# Reading a nanobody's interface with Sm protein B

The target, Sm protein B: MVLPLDVLDDNLESRMRLILKDGRRLRGEFIGYDQYMNVVLEDTEEETDESTRRLGTVVLRGNNVVSMVLDE

The starting nanobody: QVQLQESGGGLVQAGGSLRLSCAASGRTDSLLAMGWFRQAPGKEREFVAAVRWIGGRTYYADSVKGRFTISRDNAKNTVFLQMNSLKPEDTAVYYCAGSTGVYGLGEESLYDYWGKGTQVTVSS

All structures and outcomes here are computed, not measured. Numbering runs sequentially along each chain, without an antibody scheme.

The site spans a target helix and nearby strands. From the binder's CDR1, Leu32 rests on target Tyr33, Asp34 and Gln35. In CDR2, Arg52 forms a salt bridge with target Asp9, and Ile54 lies against the helix at Leu5, Asp6 and Asp9. In CDR3, Val102 shares a backbone hydrogen bond with target Tyr33, while Tyr103 covers target Ile31 and Val40.

Each mutant alters the binder and faces the incumbent, the best design so far.

## Serine in place of Thr100, arginine in place of Tyr103

Q: True or false: this mutant is predicted to outperform the starting design.

A: False, it underperforms, and its placement is uncertain. Thr100 only grazes the target, so the likelier cause is putting a charge against hydrophobic target Ile31 and Val40.

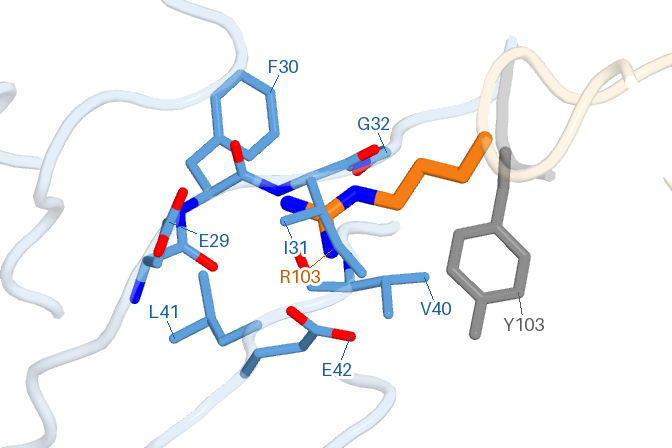
Arginine (orange) in place of Tyr103 (gray), overlaid on the earlier pose, with target residues including Ile31 and Val40 in blue. The close-ups each come from a single predicted structure, whose polar contacts are dashed; the text follows the consensus of the predictions, so the two can differ.

## Serine in place of Gly55, leucine in place of Tyr103

Q: Is this a tighter or looser predicted binder?

A: Tighter. Ser55 hydrogen-bonds to target Asp9, which glycine merely brushes. Leu103 keeps target Ile31 and Val40 and adds Gly32. Either could help, and both carry forward.

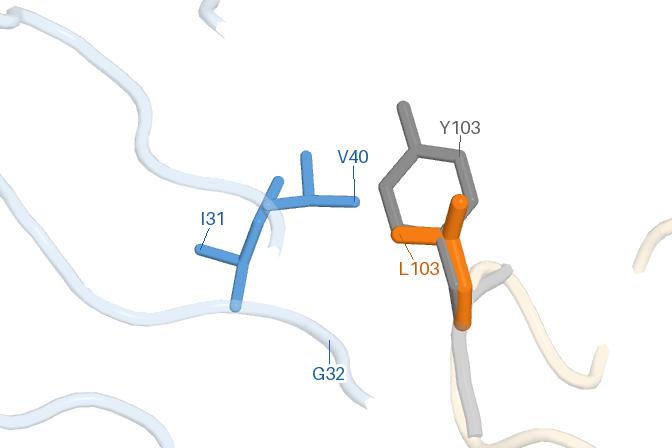
Leucine in place of Tyr103, with target Ile31, Gly32 and Val40.

## Leucine in place of Ser55, tyrosine in place of Thr100

Q: Is predicted binding increased, decreased or unchanged?

A: About unchanged, so the incumbent stays. Leu55 lacks the hydroxyl but bonds to target Asp9 through backbone and leans on Asp9 and Asp10, perhaps compensating. Tyr100 remains peripheral.

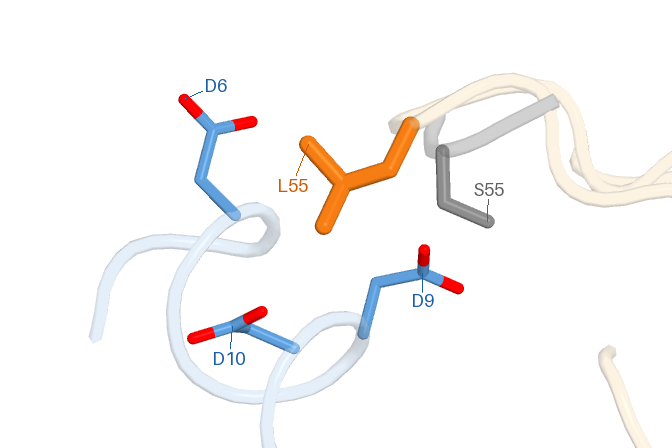
Leucine in place of Ser55, with target Asp6, Asp9 and Asp10.

## Histidine in place of Leu32, threonine in place of Ser55 and Leu103

Q: Do these substitutions tend to improve or spoil predicted binding?

A: They spoil it badly, leaving no reliable pose. Two packing leucines become more polar together, plausibly weakening both contacts.

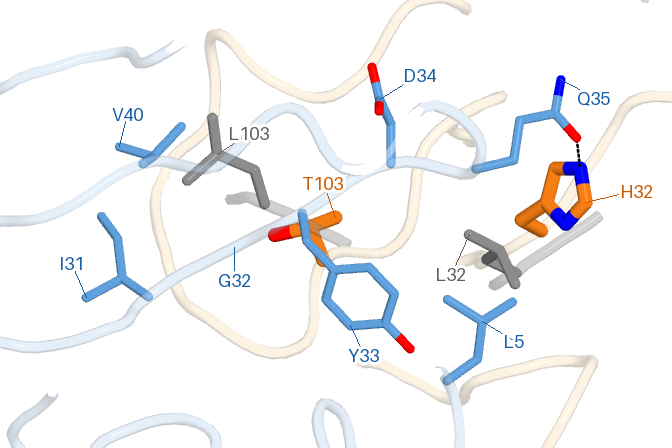
Histidine and threonine in place of Leu32 and Leu103, with target Ile31, Tyr33 and Val40.

## Asparagine in place of Ser30, tryptophan in place of Gly101

Q: True or false: this mutant should beat the incumbent in predicted binding.

A: True, by a wide margin, and both substitutions carry forward. Gly101 hardly reaches the target, whereas tryptophan's broad rings spread across target Gly32, Tyr33, Asp34, Asn38, Val39 and Val40. Burying that strand surface probably explains the gain, since position 30 still only skims target Gln35.

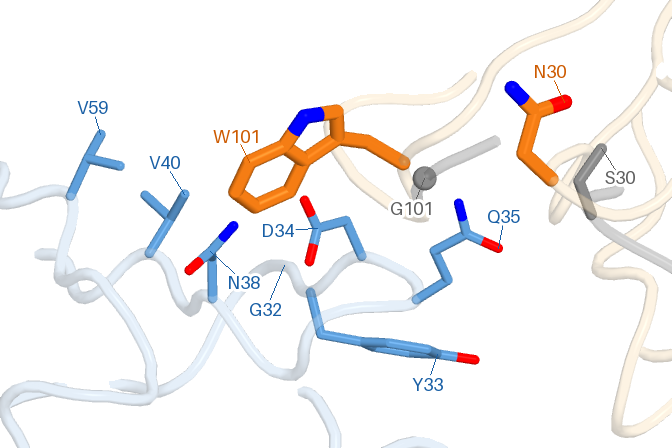
Tryptophan and asparagine in place of Gly101 and Ser30, with target Tyr33, Gln35 and Val40.

## Isoleucine in place of Val102, phenylalanine in place of Leu103

Q: Is the modelled binding tighter or looser?

A: Much looser. Ile102 keeps valine's contacts with target Leu12 and Tyr33, but Phe103 loses target Gly32, and binder Leu32 loses target Gln35. Extra bulk may shift the loops.

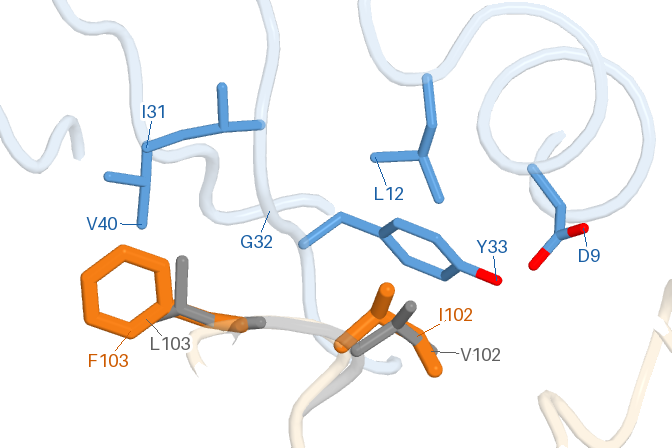
Isoleucine and phenylalanine in place of Val102 and Leu103, with target Leu12, Ile31 and Tyr33.

## Arginine in place of Ser55, isoleucine in place of Val102, glutamate in place of Leu103

Q: How would you classify the predicted effect on binding?

A: Greatly decreased, with no dependable pose. Glutamate is one suspect, since burying its charge against target Ile31 and Val40 would be costly.

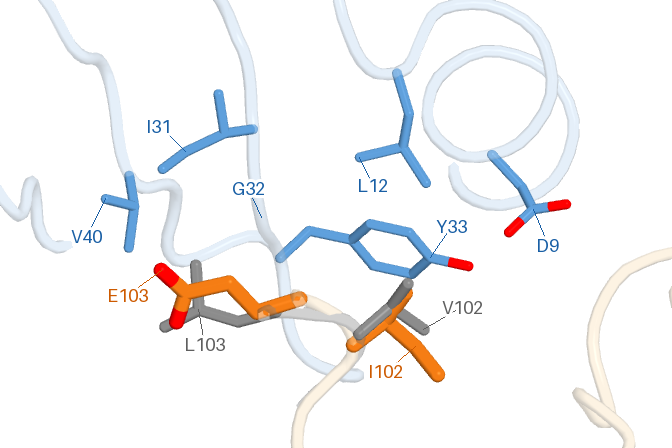
Isoleucine and glutamate in place of Val102 and Leu103, with target Ile31, Tyr33 and Val40.

## Valine in place of Leu32, glutamate in place of Trp101

Q: Would you expect this pair to improve or spoil binding?

A: It is predicted to spoil it severely, and no pose is convincing. Valine shortens a packing side chain, while glutamate removes the rings and could repel target Asp34.

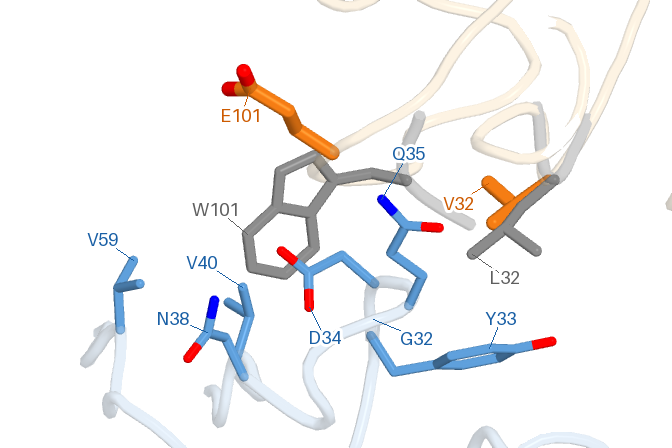
Valine and glutamate in place of Leu32 and Trp101, overlaid on the earlier pose, with target Tyr33 and Asp34.

## Serine in place of Asn30, isoleucine in place of Leu31, lysine in place of Gly104

Q: True or false: this mutant is predicted to outperform the incumbent.

A: True, and all three carry forward. Where glycine makes no lasting contact, Lys104 forms a salt bridge with target Glu42. That is the likeliest benefit, as position 30 stays marginal and 31 stays off the target.

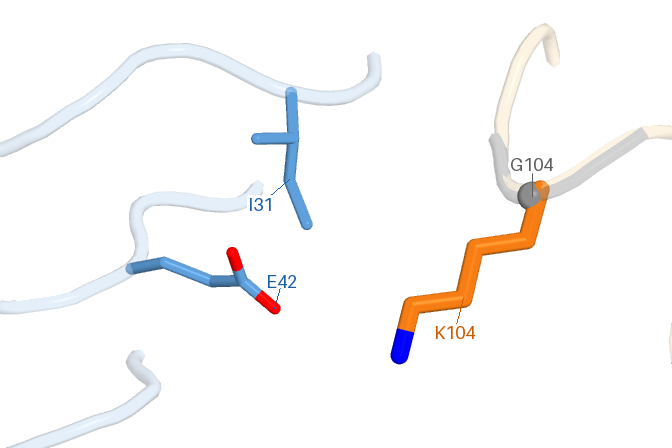
Lysine in place of Gly104, with target Ile31 and Glu42.

## Alanine in place of Ser30, glutamine in place of Ile54, isoleucine in place of Val102

Q: Is this a tighter or looser predicted binder?

A: Far looser. Gln54 gains a hydrogen bond to target Asp6 but surrenders isoleucine's packing on the helix, possibly a poor exchange. Ile102 also loses target Leu12, while Ala30 changes little.

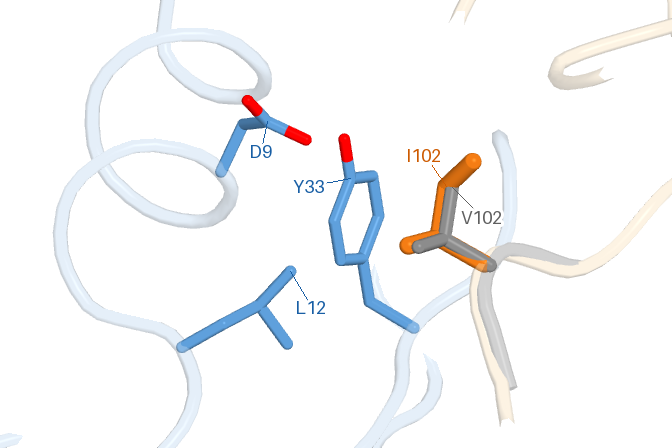
Isoleucine in place of Val102, with target Asp9, Leu12 and Tyr33.

## Lysine in place of Ser55, arginine in place of Lys104

Q: Does computed binding rise, fall or hold?

A: It roughly holds, and the incumbent remains. Lys55 trades the hydrogen bond to target Asp9 for a salt bridge with Asp10 and packing against Asp6 and Asp10. Arg104 preserves the bridge to target Glu42.

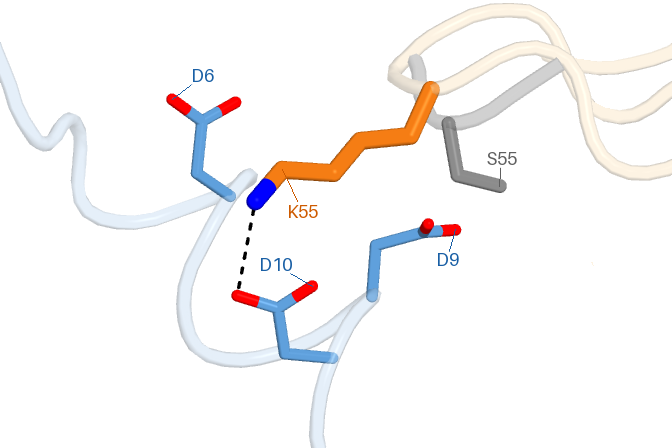
Lysine in place of Ser55, with target Asp6, Asp9 and Asp10.

## Arginine in place of Ile54, tyrosine in place of Trp101

Q: Do these substitutions help or harm predicted binding?

A: They harm it greatly, although Arg54 gains a salt bridge with target Asp6 and binder Arg52 now packs against Asp9. Tyr101 retains only target Asp34, suggesting that a single ring cannot cover tryptophan's patch.

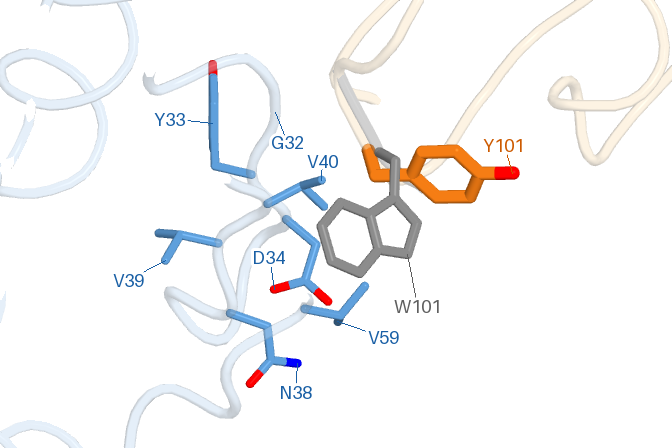
Tyrosine in place of Trp101, with target Asp34, Asn38 and Val40.

## Phenylalanine in place of Ile54, glutamate in place of Trp101, isoleucine in place of Val102

Q: True or false: this mutant beats the incumbent in predicted binding.

A: False, it falls far short and finds no trustworthy pose. Losing tryptophan's packing may dominate, but three interface positions change together.

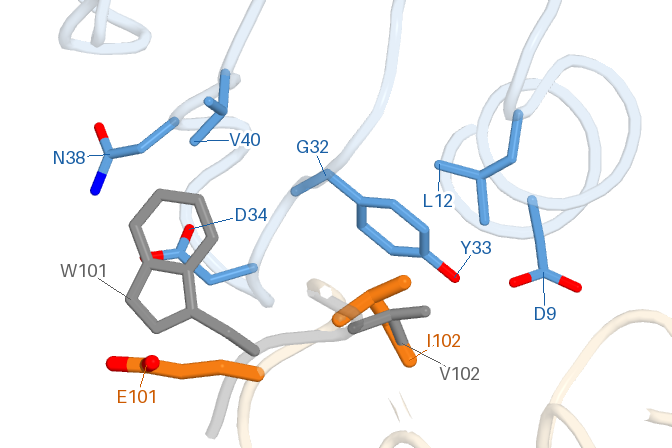
Glutamate and isoleucine in place of Trp101 and Val102, with target Leu12, Tyr33 and Asp34.

## Leucine in place of Val102, valine in place of Leu103

Q: Is the swapped pair predicted to bind more tightly or loosely?

A: Much more loosely, with its position unresolved. Composition is identical, so shape presumably matters: leucine may crowd target Tyr33, and valine may fall short of Ile31 and Val40.

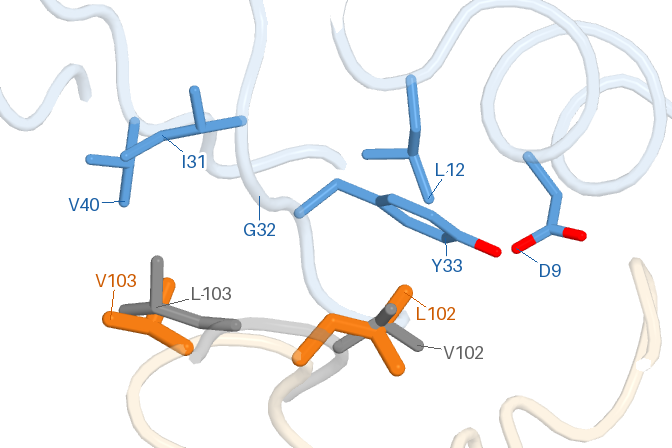
Leucine and valine in place of Val102 and Leu103, with target Ile31, Tyr33 and Val40.

## Threonine in place of Ser30, lysine in place of Thr100

Q: Is predicted binding increased, decreased or unchanged?

A: Essentially unchanged, so neither is kept. Both positions still only brush the rim around target Gln35, and lysine forms no salt bridge with nearby Asp34.

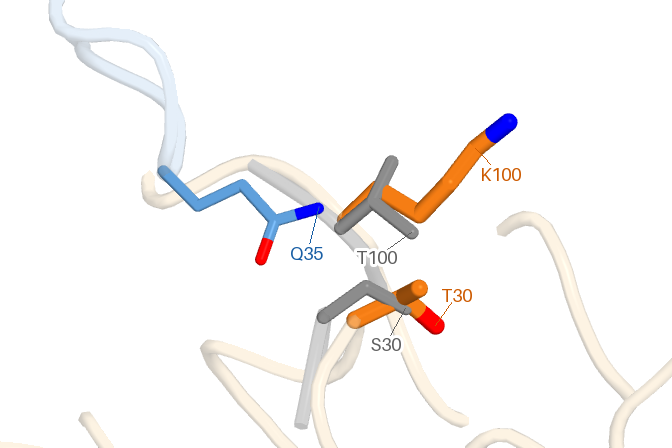
Threonine and lysine in place of Ser30 and Thr100, with target Gln35.

## Leucine in place of Ser30, isoleucine in place of Val102

Q: Does this pair tend to improve or spoil modelled binding?

A: It tends to spoil it. Both positions keep their contacts, yet binder Lys104 loses its bridge to target Glu42. Isoleucine might nudge CDR3, but the local contacts do not explain the loss.

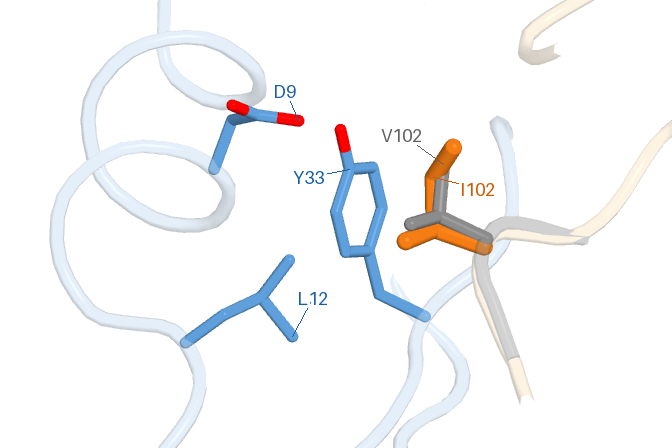
Isoleucine in place of Val102, with target Asp9, Leu12 and Tyr33.

## Alanine in place of Leu32, aspartate in place of Ser55

Q: True or false: this mutant is predicted to outperform the incumbent.

A: False, it does far worse, without a credible pose. Alanine probably leaves a gap over target Tyr33, and aspartate could repel target Asp9.

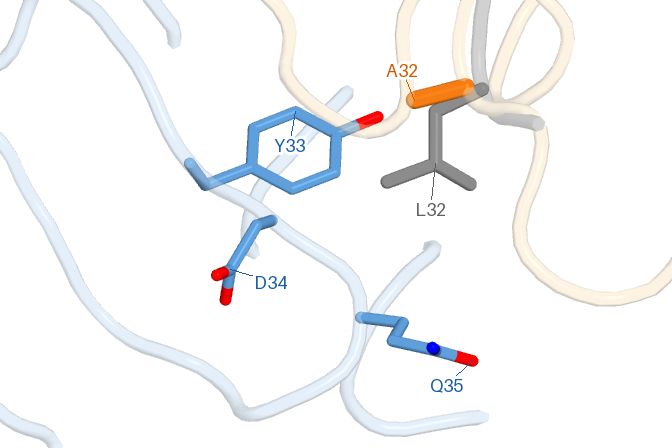
Alanine in place of Leu32, overlaid on the earlier pose, with target Tyr33, Asp34 and Gln35.

## Methionine in place of Trp101, tyrosine in place of Leu103

Q: Is this a tighter or looser predicted binder?

A: Looser. Tyr103 matches leucine's contacts, but Met101 keeps only target Asp34, and binder Lys104 parts from target Glu42. A flexible chain seems a poor substitute for broad rings.

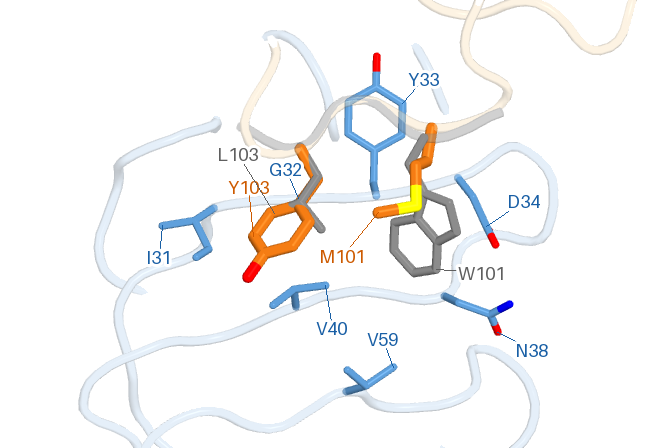
Methionine and tyrosine in place of Trp101 and Leu103, with target Ile31, Asp34 and Val40.

## What the target wants

The best design carries Ile31, Ser55, Trp101, Leu103 and Lys104, and is predicted to bind far better than the start, with a confidently modelled interface.

Its sequence: QVQLQESGGGLVQAGGSLRLSCAASGRTDSILAMGWFRQAPGKEREFVAAVRWISGRTYYADSVKGRFTISRDNAKNTVFLQMNSLKPEDTAVYYCAGSTWVLKLGEESLYDYWGKGTQVTVSS

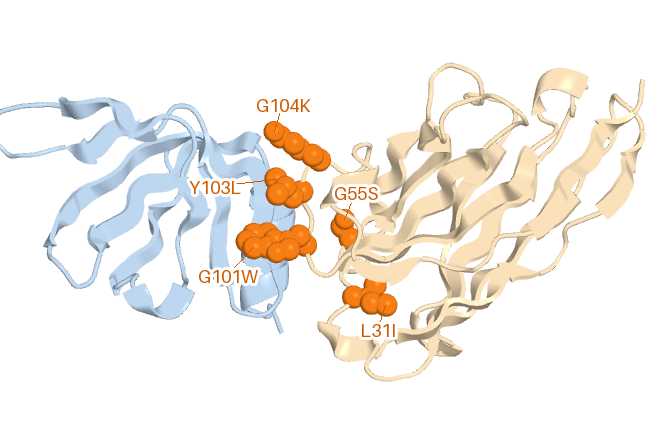
The final complex, with the target pale blue, the binder pale orange and changed side chains as orange spheres.

The predictions favor a closely fitted hydrophobic CDR3 on the target's strands: broad tryptophan at binder position 101, compact valine at 102 beside target Tyr33, and leucine at 103 over target Ile31 and Val40. Binder Leu32 and Ile54 supply flanking packing.

Around this core, they favor partners for the target's acids: Arg52 and Ser55 for Asp9, and lysine or arginine at 104 for Glu42. Position 55 also accepts leucine or lysine, and positions 30 and 100 appear permissive.

They disfavor shrinking Trp101 or Leu32, enlarging Val102, replacing Ile54, and putting charge at 103 or acid at 55. Because substitutions always come in groups here, each individual preference remains an inference.